The target is the protein component of ribonuclease P from sulfur-oxidizing symbionts: MIIKPFRRTQRLLTAADYQRVFKKPLRSVDSSFMVLARKNSGGCARLGLAIAKKQLKRAVDRNRVKRVIRESFRQQAELLQGYDFVVLARRDTQQHNNDKLTASLERHWRKLTQPASNQPDKTNTDHQRS

The starting binder is a nanobody (VHH): EVQLVESGGGLVQPGGSLTLSCAASGFIFDIFLMAWYRQAPGKKRELVAGILLSGNTFYMDSVKGRFTISRDNAKNSVYLQMNSLRAEDTAVYYCATLSAYDGGVGTVTEEDYLWGQGTLVTVSS

Backbone model:
Amino acid sequence: MIIKPFRRTQRLLTAADYQRVFKKPLRSVDSSFMVLARKNSGGCARLGLAIAKKQLKRAVDRNRVKRVIRESFRQQAELLQGYDFVVLARRDTQQHNNDKLTASLERHWRKLTQPASNQPDKTNTDHQRS
Amino acid sequence: EVQLVESGGGLVQPGGSLTLSCAASGFIFDIFLMAWYRQAPGKKRELVAGILLSGNTFYMDSVKGRFTISRDNAKNSVYLQMNSLRAEDTAVYYCATLSAYDGGVGTVTEEDYLWGQGTLVTVSS
């Protein structure tokens, strides 16, 4: 088993780091998370967490959710290269179990890193429903 | 139905100070980013400062050291303390928040933000 560490170079550390992501992000949202992404200058993937006490009041819930996010990111970090991410809690985040949270994150990672992720997906599926 | 109401704008001399306030009302769980934008006459709207629900802040370069953003999460309010004001700070200042609308993935634009009505700041001798 290969252990994939979450190193300091994979963290969004400064106010400027967060500002760059928030200025013009790609966004993916579901009931578990909102995830923002911005291309970086081709370096390793970086992760910032925005899990506030007001959103998840119990420390155990915050720690569980943060751990799930970091583990999912760590397992995918090489595939996520070239992007900075910010993960934000939603109303239902703490109600969902770890499997549901992990599945949500994997969908978000995929959607945000695909070349066509910033295009509306509406077209030929309408013509093929017959 | 989140509403944002700005206040605190006015006329001030160069070197002076103002405090802007923005109160958010309505459904507030997804107000995780509060920001101030400004728009000078004939120019595009630009991000001035922002603050996350977690307390992290960020500023445009030209206002660092002069402006301070702060947040009162109990009141769902954000404040912008503006010191050492200059003529180029003259603008309509808008409070904004990023919508957490459930949908597909896409590039966030200004249309994805909820905006207040704006408050005019005039810096003139």
């Amino acid at each position: 088993m290969i252990i994939k560490p979450f190193r300091r170079t994979q963290r969004l550390l400064t106010a400027a780091d967060y500002q760059r992501v928030f200025k013009k992000p790609l966004r993916s949202v579901d009931s578990s998370f909102m995830v923002l992404a911005r291309k970086n200058s081709g370096g390793c993937a970086r992760l910032g967490l925005a899990i506030a006490k007001k959103q998840l009041k119990r420390a155990v819930d915050r720690n569980r959710v943060k751990r799930v996010i970091r583990e999912s990111f760590r397992q995918q970090a090489e595939l996520l290269q070239g992007y900075d991410f910010v993960v934000l809690a939603r109303r239902d985040t703490q109600q969902h179990n770890n499997d549901k949270l992990t599945a949500s994150l994997e969908r978000h990672w995929r959607k945000l890193t695909q070349p066509a992720s910033n295009q509306p997906d509406k077209t030929n599926t309408d013509h093929q429903r017959s | 139905e989140v509403q944002l109401v700005e206040s605190g704008g006015g006329l001030v001399q160069p070197g002076g100070s103002l405090t802007l306030s923005c109160a958010a009302s309505g459904f507030i769980f997804d107000i995780f980013l509060m920001a101030w934008y400004r728009q000078a006459p004939g120019k595009k709207r630009e991000l001035v400062a922002g603050i996350l629900l977690s307390g992290n802040t960020f500023y445009m370069d030209s206002v660092k050291g002069r402006f301070t953003i702060s947040r009162d999460n109990a009141k769902n309010s954000v404040y912008l303390q503006m010191n050492s004001l200059r003529a180029e700070d003259t603008a309509v200042y808008y409070c904004a928040t990023l919508s957490a609308y459930d949908g597909g993935v896409g590039t966030v634009t200004e249309e994805d933000y909820l905006w207040g009505q704006g408050t005019l700041v005039t810096v003139s001798s």

In the starting model, the binder's CDR3 runs along target residues 24–28. Binder G106 and V108 form backbone hydrogen bonds with target R27 and P25, and binder D112 makes a salt bridge with target R27. Binder L33, L52 and F58 gather around target F22, while binder F32 in CDR1 rests on target M34 and L88. Numbering is sequential along each chain and follows no antibody scheme.

All structures and binding outcomes here are computational estimates, and none has been measured. Each variant is made from the best binder so far, called the incumbent, and compared with it.

The first variant, L53Y/Y113M, is computed to be unfavorable. In the incumbent, binder L53 in CDR2 lies against target A52 and Q55, and binder Y113 in CDR3 hydrogen-bonds to the backbone of target F22. Tyrosine adds bulk at the first site and methionine removes the hydroxyl at the second. The variant cannot be placed reliably on the target, so its contacts are unknown, and neither edit can be blamed alone.

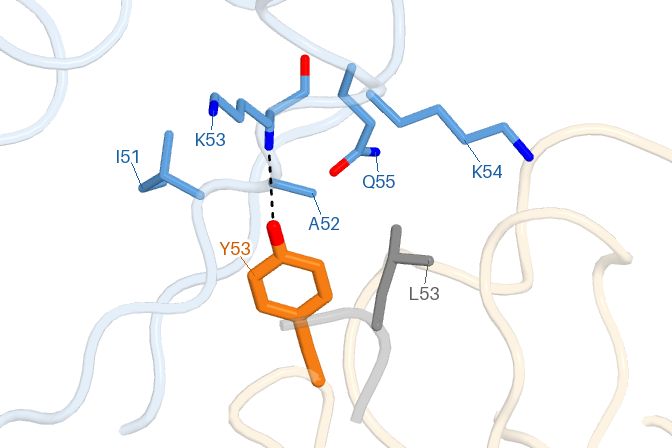
L53Y near target A52, K54 and Q55, with the old side chain in gray, the new one in orange and target residues in blue. The close-ups each come from a single predicted structure, whose polar contacts are dashed; the description keeps to bonds found in a majority of the models.

With L52F in CDR2, predicted affinity falls. The leucine contacts target Y18 and F22, whereas the phenylalanine variant has no dependable modelled position. An aromatic patch can welcome another ring, but this one may have room only for the smaller, more flexible leucine. The starting design remains the incumbent.

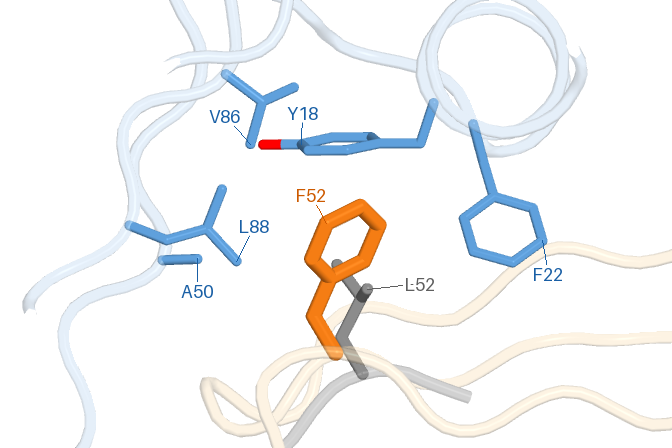
L52F beside target Y18, F22, A50, V86 and L88.

For V105Y in CDR3, the predicted effect is strongly positive. Valine touches target S28 and K111; tyrosine keeps both, reaches target P120 and hydrogen-bonds to the backbone of target K111. A longer side chain with a polar tip plausibly suits this spot because it can pack and bond at once. Elsewhere, binder G103 gains a backbone hydrogen bond with target V29, and binder Y113 loses its bond to target F22. This variant becomes the incumbent.

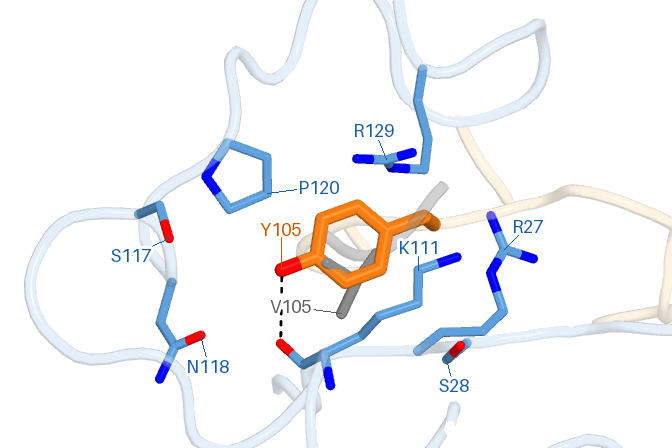
V105Y with target S28, K111, P120 and their neighbours.

The modelled interface deteriorates with S54T in CDR2, and the edit is dropped. Serine and threonine both sit against target A50 and A52, so the contacts do not explain the result. The added methyl group may be awkward in a close fit.

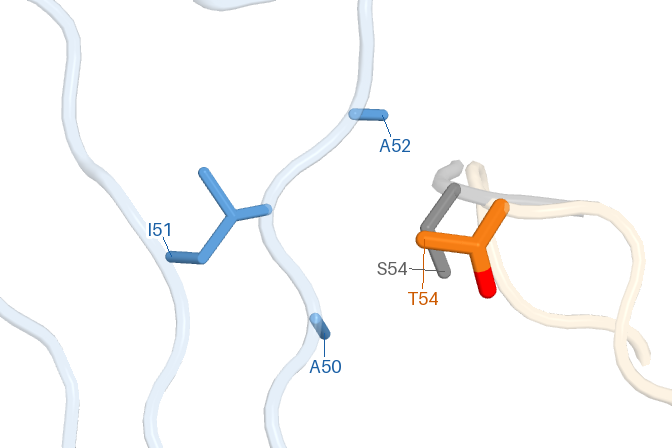
S54T next to target A50, I51 and A52.

D102E in CDR3 lowers predicted affinity. The aspartate lies against target S31 and forms a salt bridge with target R90, while the glutamate in this model only grazes target V29. A new hydrogen bond from the backbone of binder A100 to target R90 does not make up the difference. Since the charge is unchanged, side-chain length seems to matter, and aspartate stays.

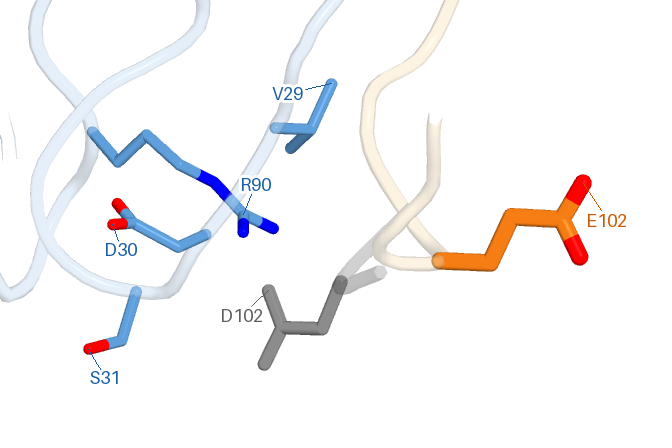
D102E among target V29, D30, S31 and R90.

F32N in CDR1 is computed to be favorable. Phenylalanine covers target M34, L88, A89 and R90. Asparagine retains only the L88 contact but hydrogen-bonds to target Q55 and the backbone of target A50. Nearby, binder I28 settles against target K54 and Q55, and binder F29 against target L56. The gain may come from the polar bonds, or from a smaller side chain letting the loop sit differently. F32N joins V105Y in the incumbent.

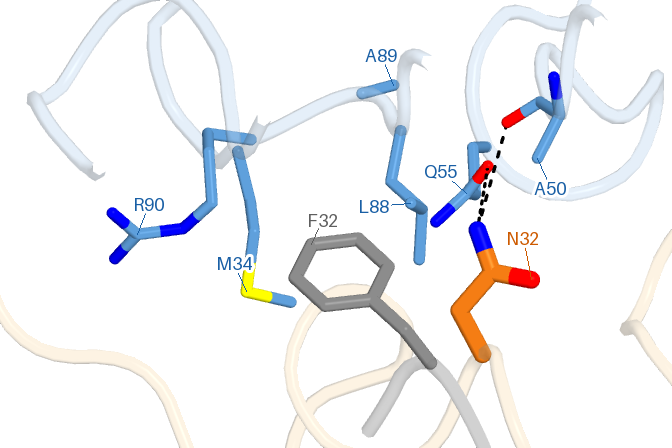
F32N surrounded by target M34, A50, Q55, L88, A89 and R90.

The variant F29D/Y101R leaves predicted affinity about where it was. Binder F29 spreads over target Q55, L56 and A89 through R91, whereas aspartate meets only R91. Binder position 101 makes marginal contact as either tyrosine or arginine. Binder I28 loses its packing and binder N32 its bond to target Q55, but binder D30 gains packing and a hydrogen bond at target R91, which may compensate. Neither edit is kept.

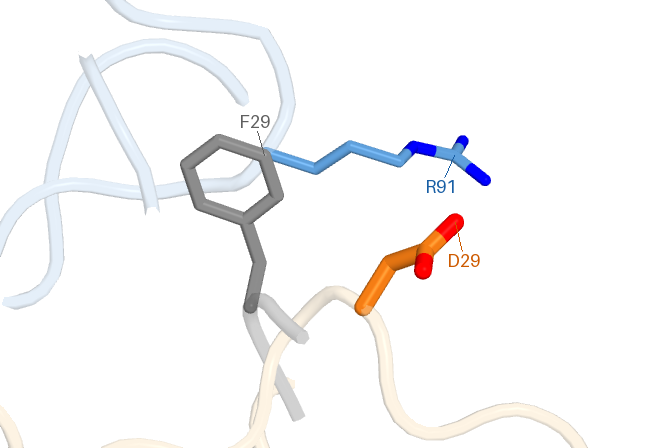
F29D beside target R91, with the old binder laid onto the new pose.

E111S in CDR3 is computed to be neutral. The glutamate sits close to the like charge of target D126, and serine merely brushes target T125. Removing a repulsion might be expected to help, but this one may be too weak or too exposed to water to matter. The incumbent is unchanged.

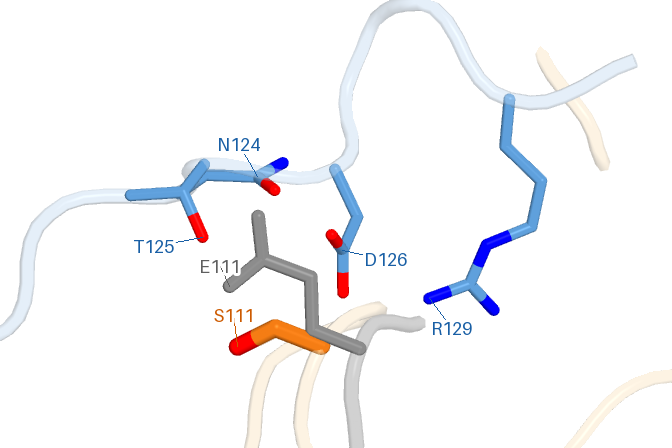
E111S near target N124, T125, D126 and R129.

Predicted affinity falls sharply with the reversion Y105V. Valine still touches target S28 and K111, but it cannot make the hydrogen bonds that the incumbent's tyrosine forms with target Q114 and the backbone of target K111. Binder F27 and I28 also lose contacts, although binder Y113 regains its bond to target F22. The tyrosine thus retains its modelled advantage alongside F32N, and it stays.

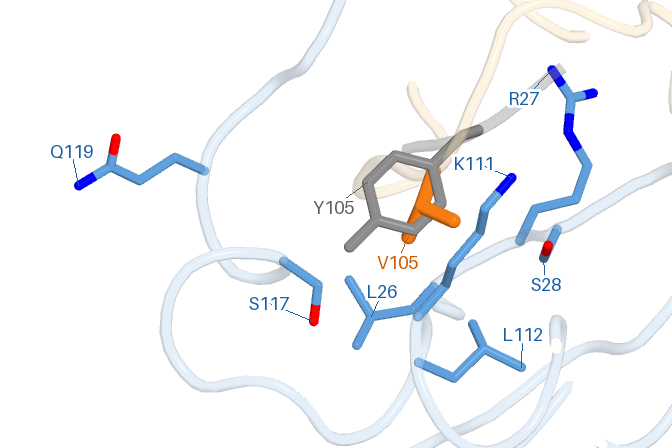
Y105V with target L26, S28, K111, L112 and nearby residues.

A100P in CDR3 has a strongly negative predicted effect and is not adopted. Alanine contacts target M34 and R90, and proline keeps only R90. The packing of binder I28 and F29 against target K54, Q55 and L56 is also reduced. Proline restricts the backbone and removes an amide hydrogen, so a distorted loop may cost more than the local contact alone.

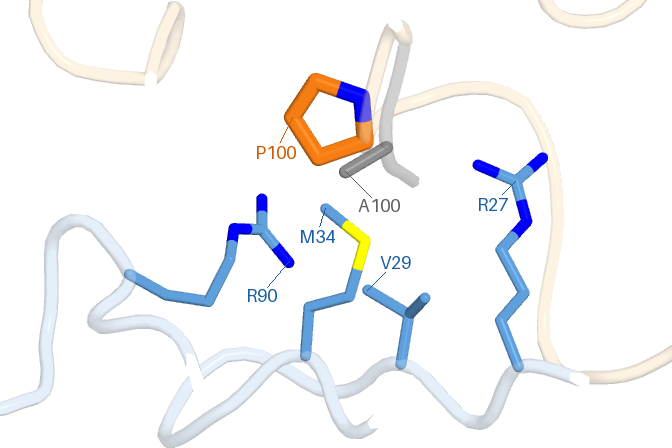
A100P among target R27, V29, M34 and R90.

With G104R in CDR3, the modelled interface deteriorates. Arginine preserves glycine's backbone hydrogen bond with target V29 and adds packing there, but it brings a positive charge close to target R27. Binder D102 also loses its bond to the backbone of target S31. Repulsion probably outweighs the extra contact, and the incumbent stands.

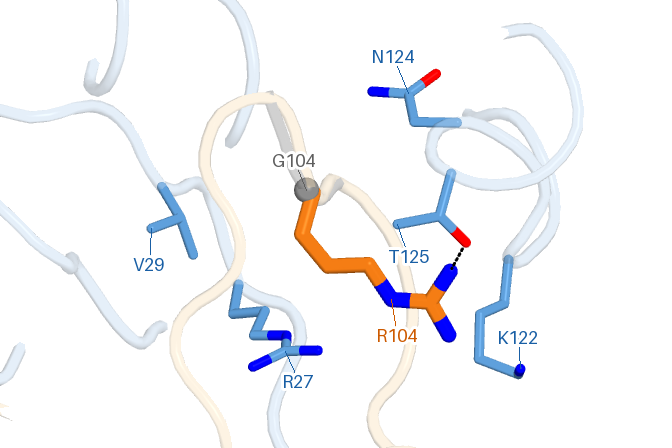
G104R near target R27, V29, K122, N124 and T125.

V108F in CDR3 is computed to be highly unfavorable. Valine fits against target P25 and R27 while its backbone pairs with that of P25. No trustworthy arrangement of the complex emerges with phenylalanine, so any explanation is tentative: the ring may be too large to allow that backbone pairing. Valine is retained.

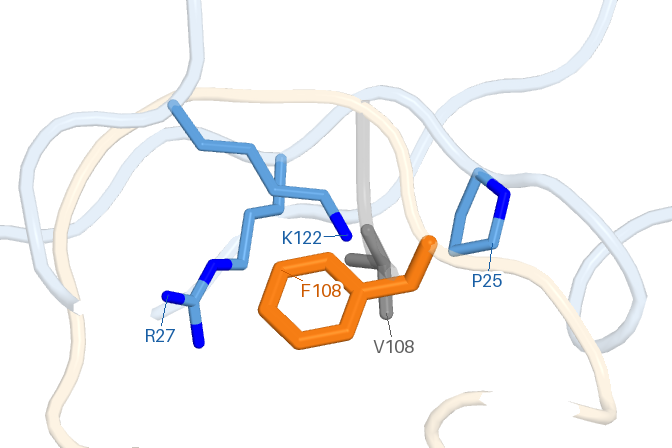
V108F beside target P25, R27 and K122.

For D102A, the predicted effect is negative. The incumbent's aspartate contacts target D30 and S31, hydrogen-bonds to the S31 backbone and pairs with target R90. Alanine gives all this up and only skims target R27, while binder L98 and A100 come away from target M34. Together with the glutamate result, this suggests a preference for a short acidic side chain, and the edit is discarded.

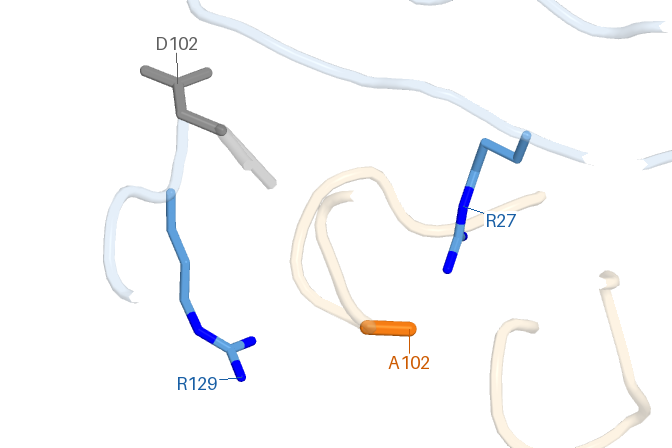
D102A near target R27 and R129, with the old binder laid onto the new pose.

Combining D102E/Y105V makes predicted affinity fall steeply. Here glutamate keeps both the salt bridge with target R90 and the bond to the backbone of target S31, so its length does not always break them. Valine touches target S28, K111 and L112 but lacks the tyrosine's hydrogen bonds, and binder A100 loses its packing. Y105V alone already causes a large drop from this incumbent, which leaves the share of D102E unclear. Neither edit is carried forward.

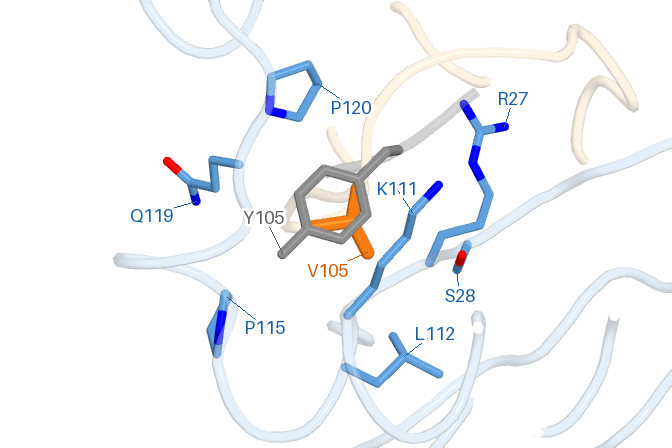
Y105V with target S28, K111, L112, P115 and their neighbours.

F29D on its own produces no appreciable change in predicted affinity. The broad contact of phenylalanine again shrinks to target R91, and binder I28 leaves target K54 and Q55. Binder D30 picks up packing on target R90 and R91 and a bond to the R91 backbone. CDR1 appears to have comparably good ways of meeting this basic patch, and the incumbent keeps phenylalanine.

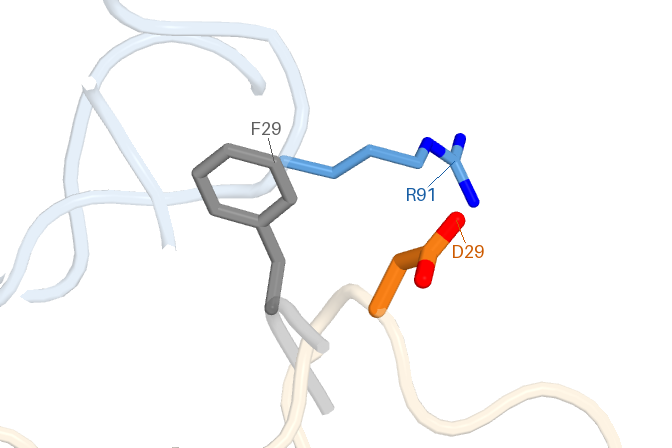
F29D and target R91, with the old binder superimposed on the new pose.

With S99T/G104V in CDR3, the modelled interface improves. Threonine keeps serine's backbone hydrogen bond to target R27. Valine keeps the backbone pairing with target V29 and adds packing against target R27 and V29, without the charge that arginine brought. Binder S54 and Y105 gain contacts, while CDR1 loses some, including the bond from binder N32 to target A50. The valine packing is a plausible cause, but neither edit is tested alone. Both enter the incumbent.

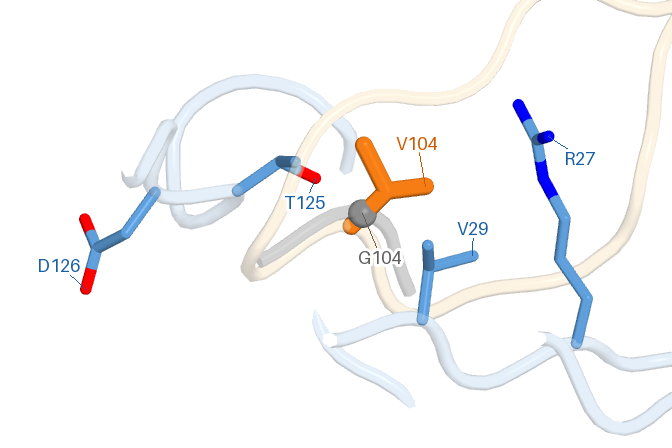
G104V beside target R27, V29, T125 and D126.

D112E in CDR3 is computed to be strongly unfavorable and is not kept. Aspartate both packs against target R27 and forms a salt bridge with it. Glutamate bridges to target R27 and K122 but loses the packing, and binder Y105 comes away from target L26 and S28. Gains elsewhere, including a salt bridge from binder D30 to target R90, do not compensate. The longer side chain may shift CDR3 along the target strand, where close fit could matter more than added charge pairs.

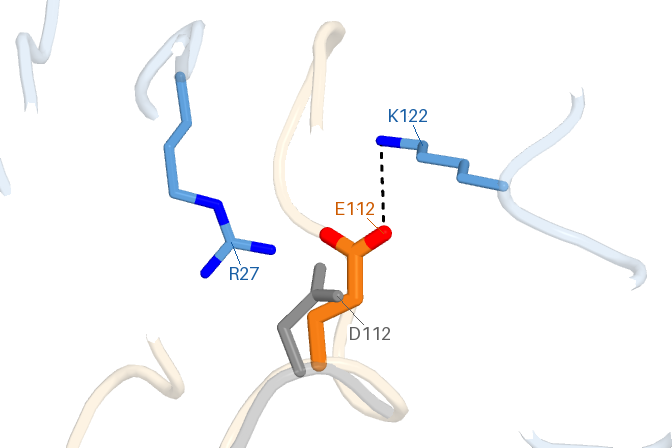
D112E with target R27 and K122.

The best design overall carries F32N/S99T/G104V/V105Y. Its interface is modelled with confidence, and its predicted binding is far better than that of the start.

Its sequence is: EVQLVESGGGLVQPGGSLTLSCAASGFIFDINLMAWYRQAPGKKRELVAGILLSGNTFYMDSVKGRFTISRDNAKNSVYLQMNSLRAEDTAVYYCATLTAYDGVYGTVTEEDYLWGQGTLVTVSS

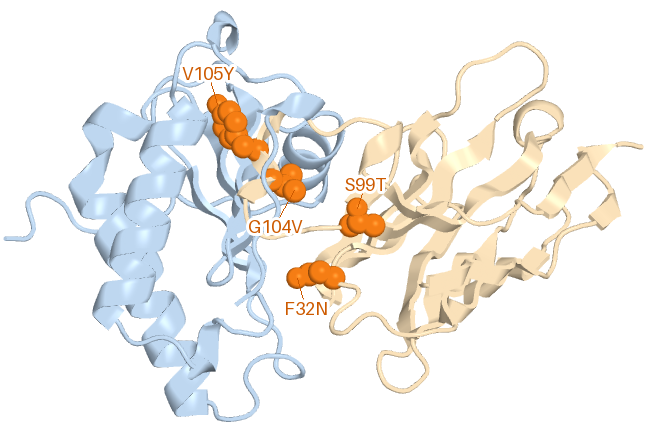
The whole final complex, with the target in pale blue, the binder in pale orange and the side chains that differ from the start as orange spheres.

The predictions favor a binder whose CDR3 pairs its backbone with target P25, R27 and V29, through binder positions 103, 104, 106 and 108. The clearest side-chain gain is tyrosine at binder 105, which packs around target S28 and K111 and bonds to the K111 backbone. Compact residues are preferred nearby: alanine at binder 100, valine at 108, and valine at 104 together with threonine at 99. Aspartates at binder 102 and 112 meet target R90 and R27, respectively, and glutamate is a poorer match at both.

Outside CDR3, the models retain binder L33, L52 and F58 as a hydrophobic group around target F22. They prefer serine to threonine at binder 54 and asparagine to phenylalanine at binder 32, although the asparagine's hydrogen bonds do not persist in the final model. Binder positions 29, 101 and 111 tolerate the edits tried. The predictions argue against phenylalanine at binder 52 or 108, proline at 100, alanine at 102, valine at 105, and a positive charge at 104 beside target R27.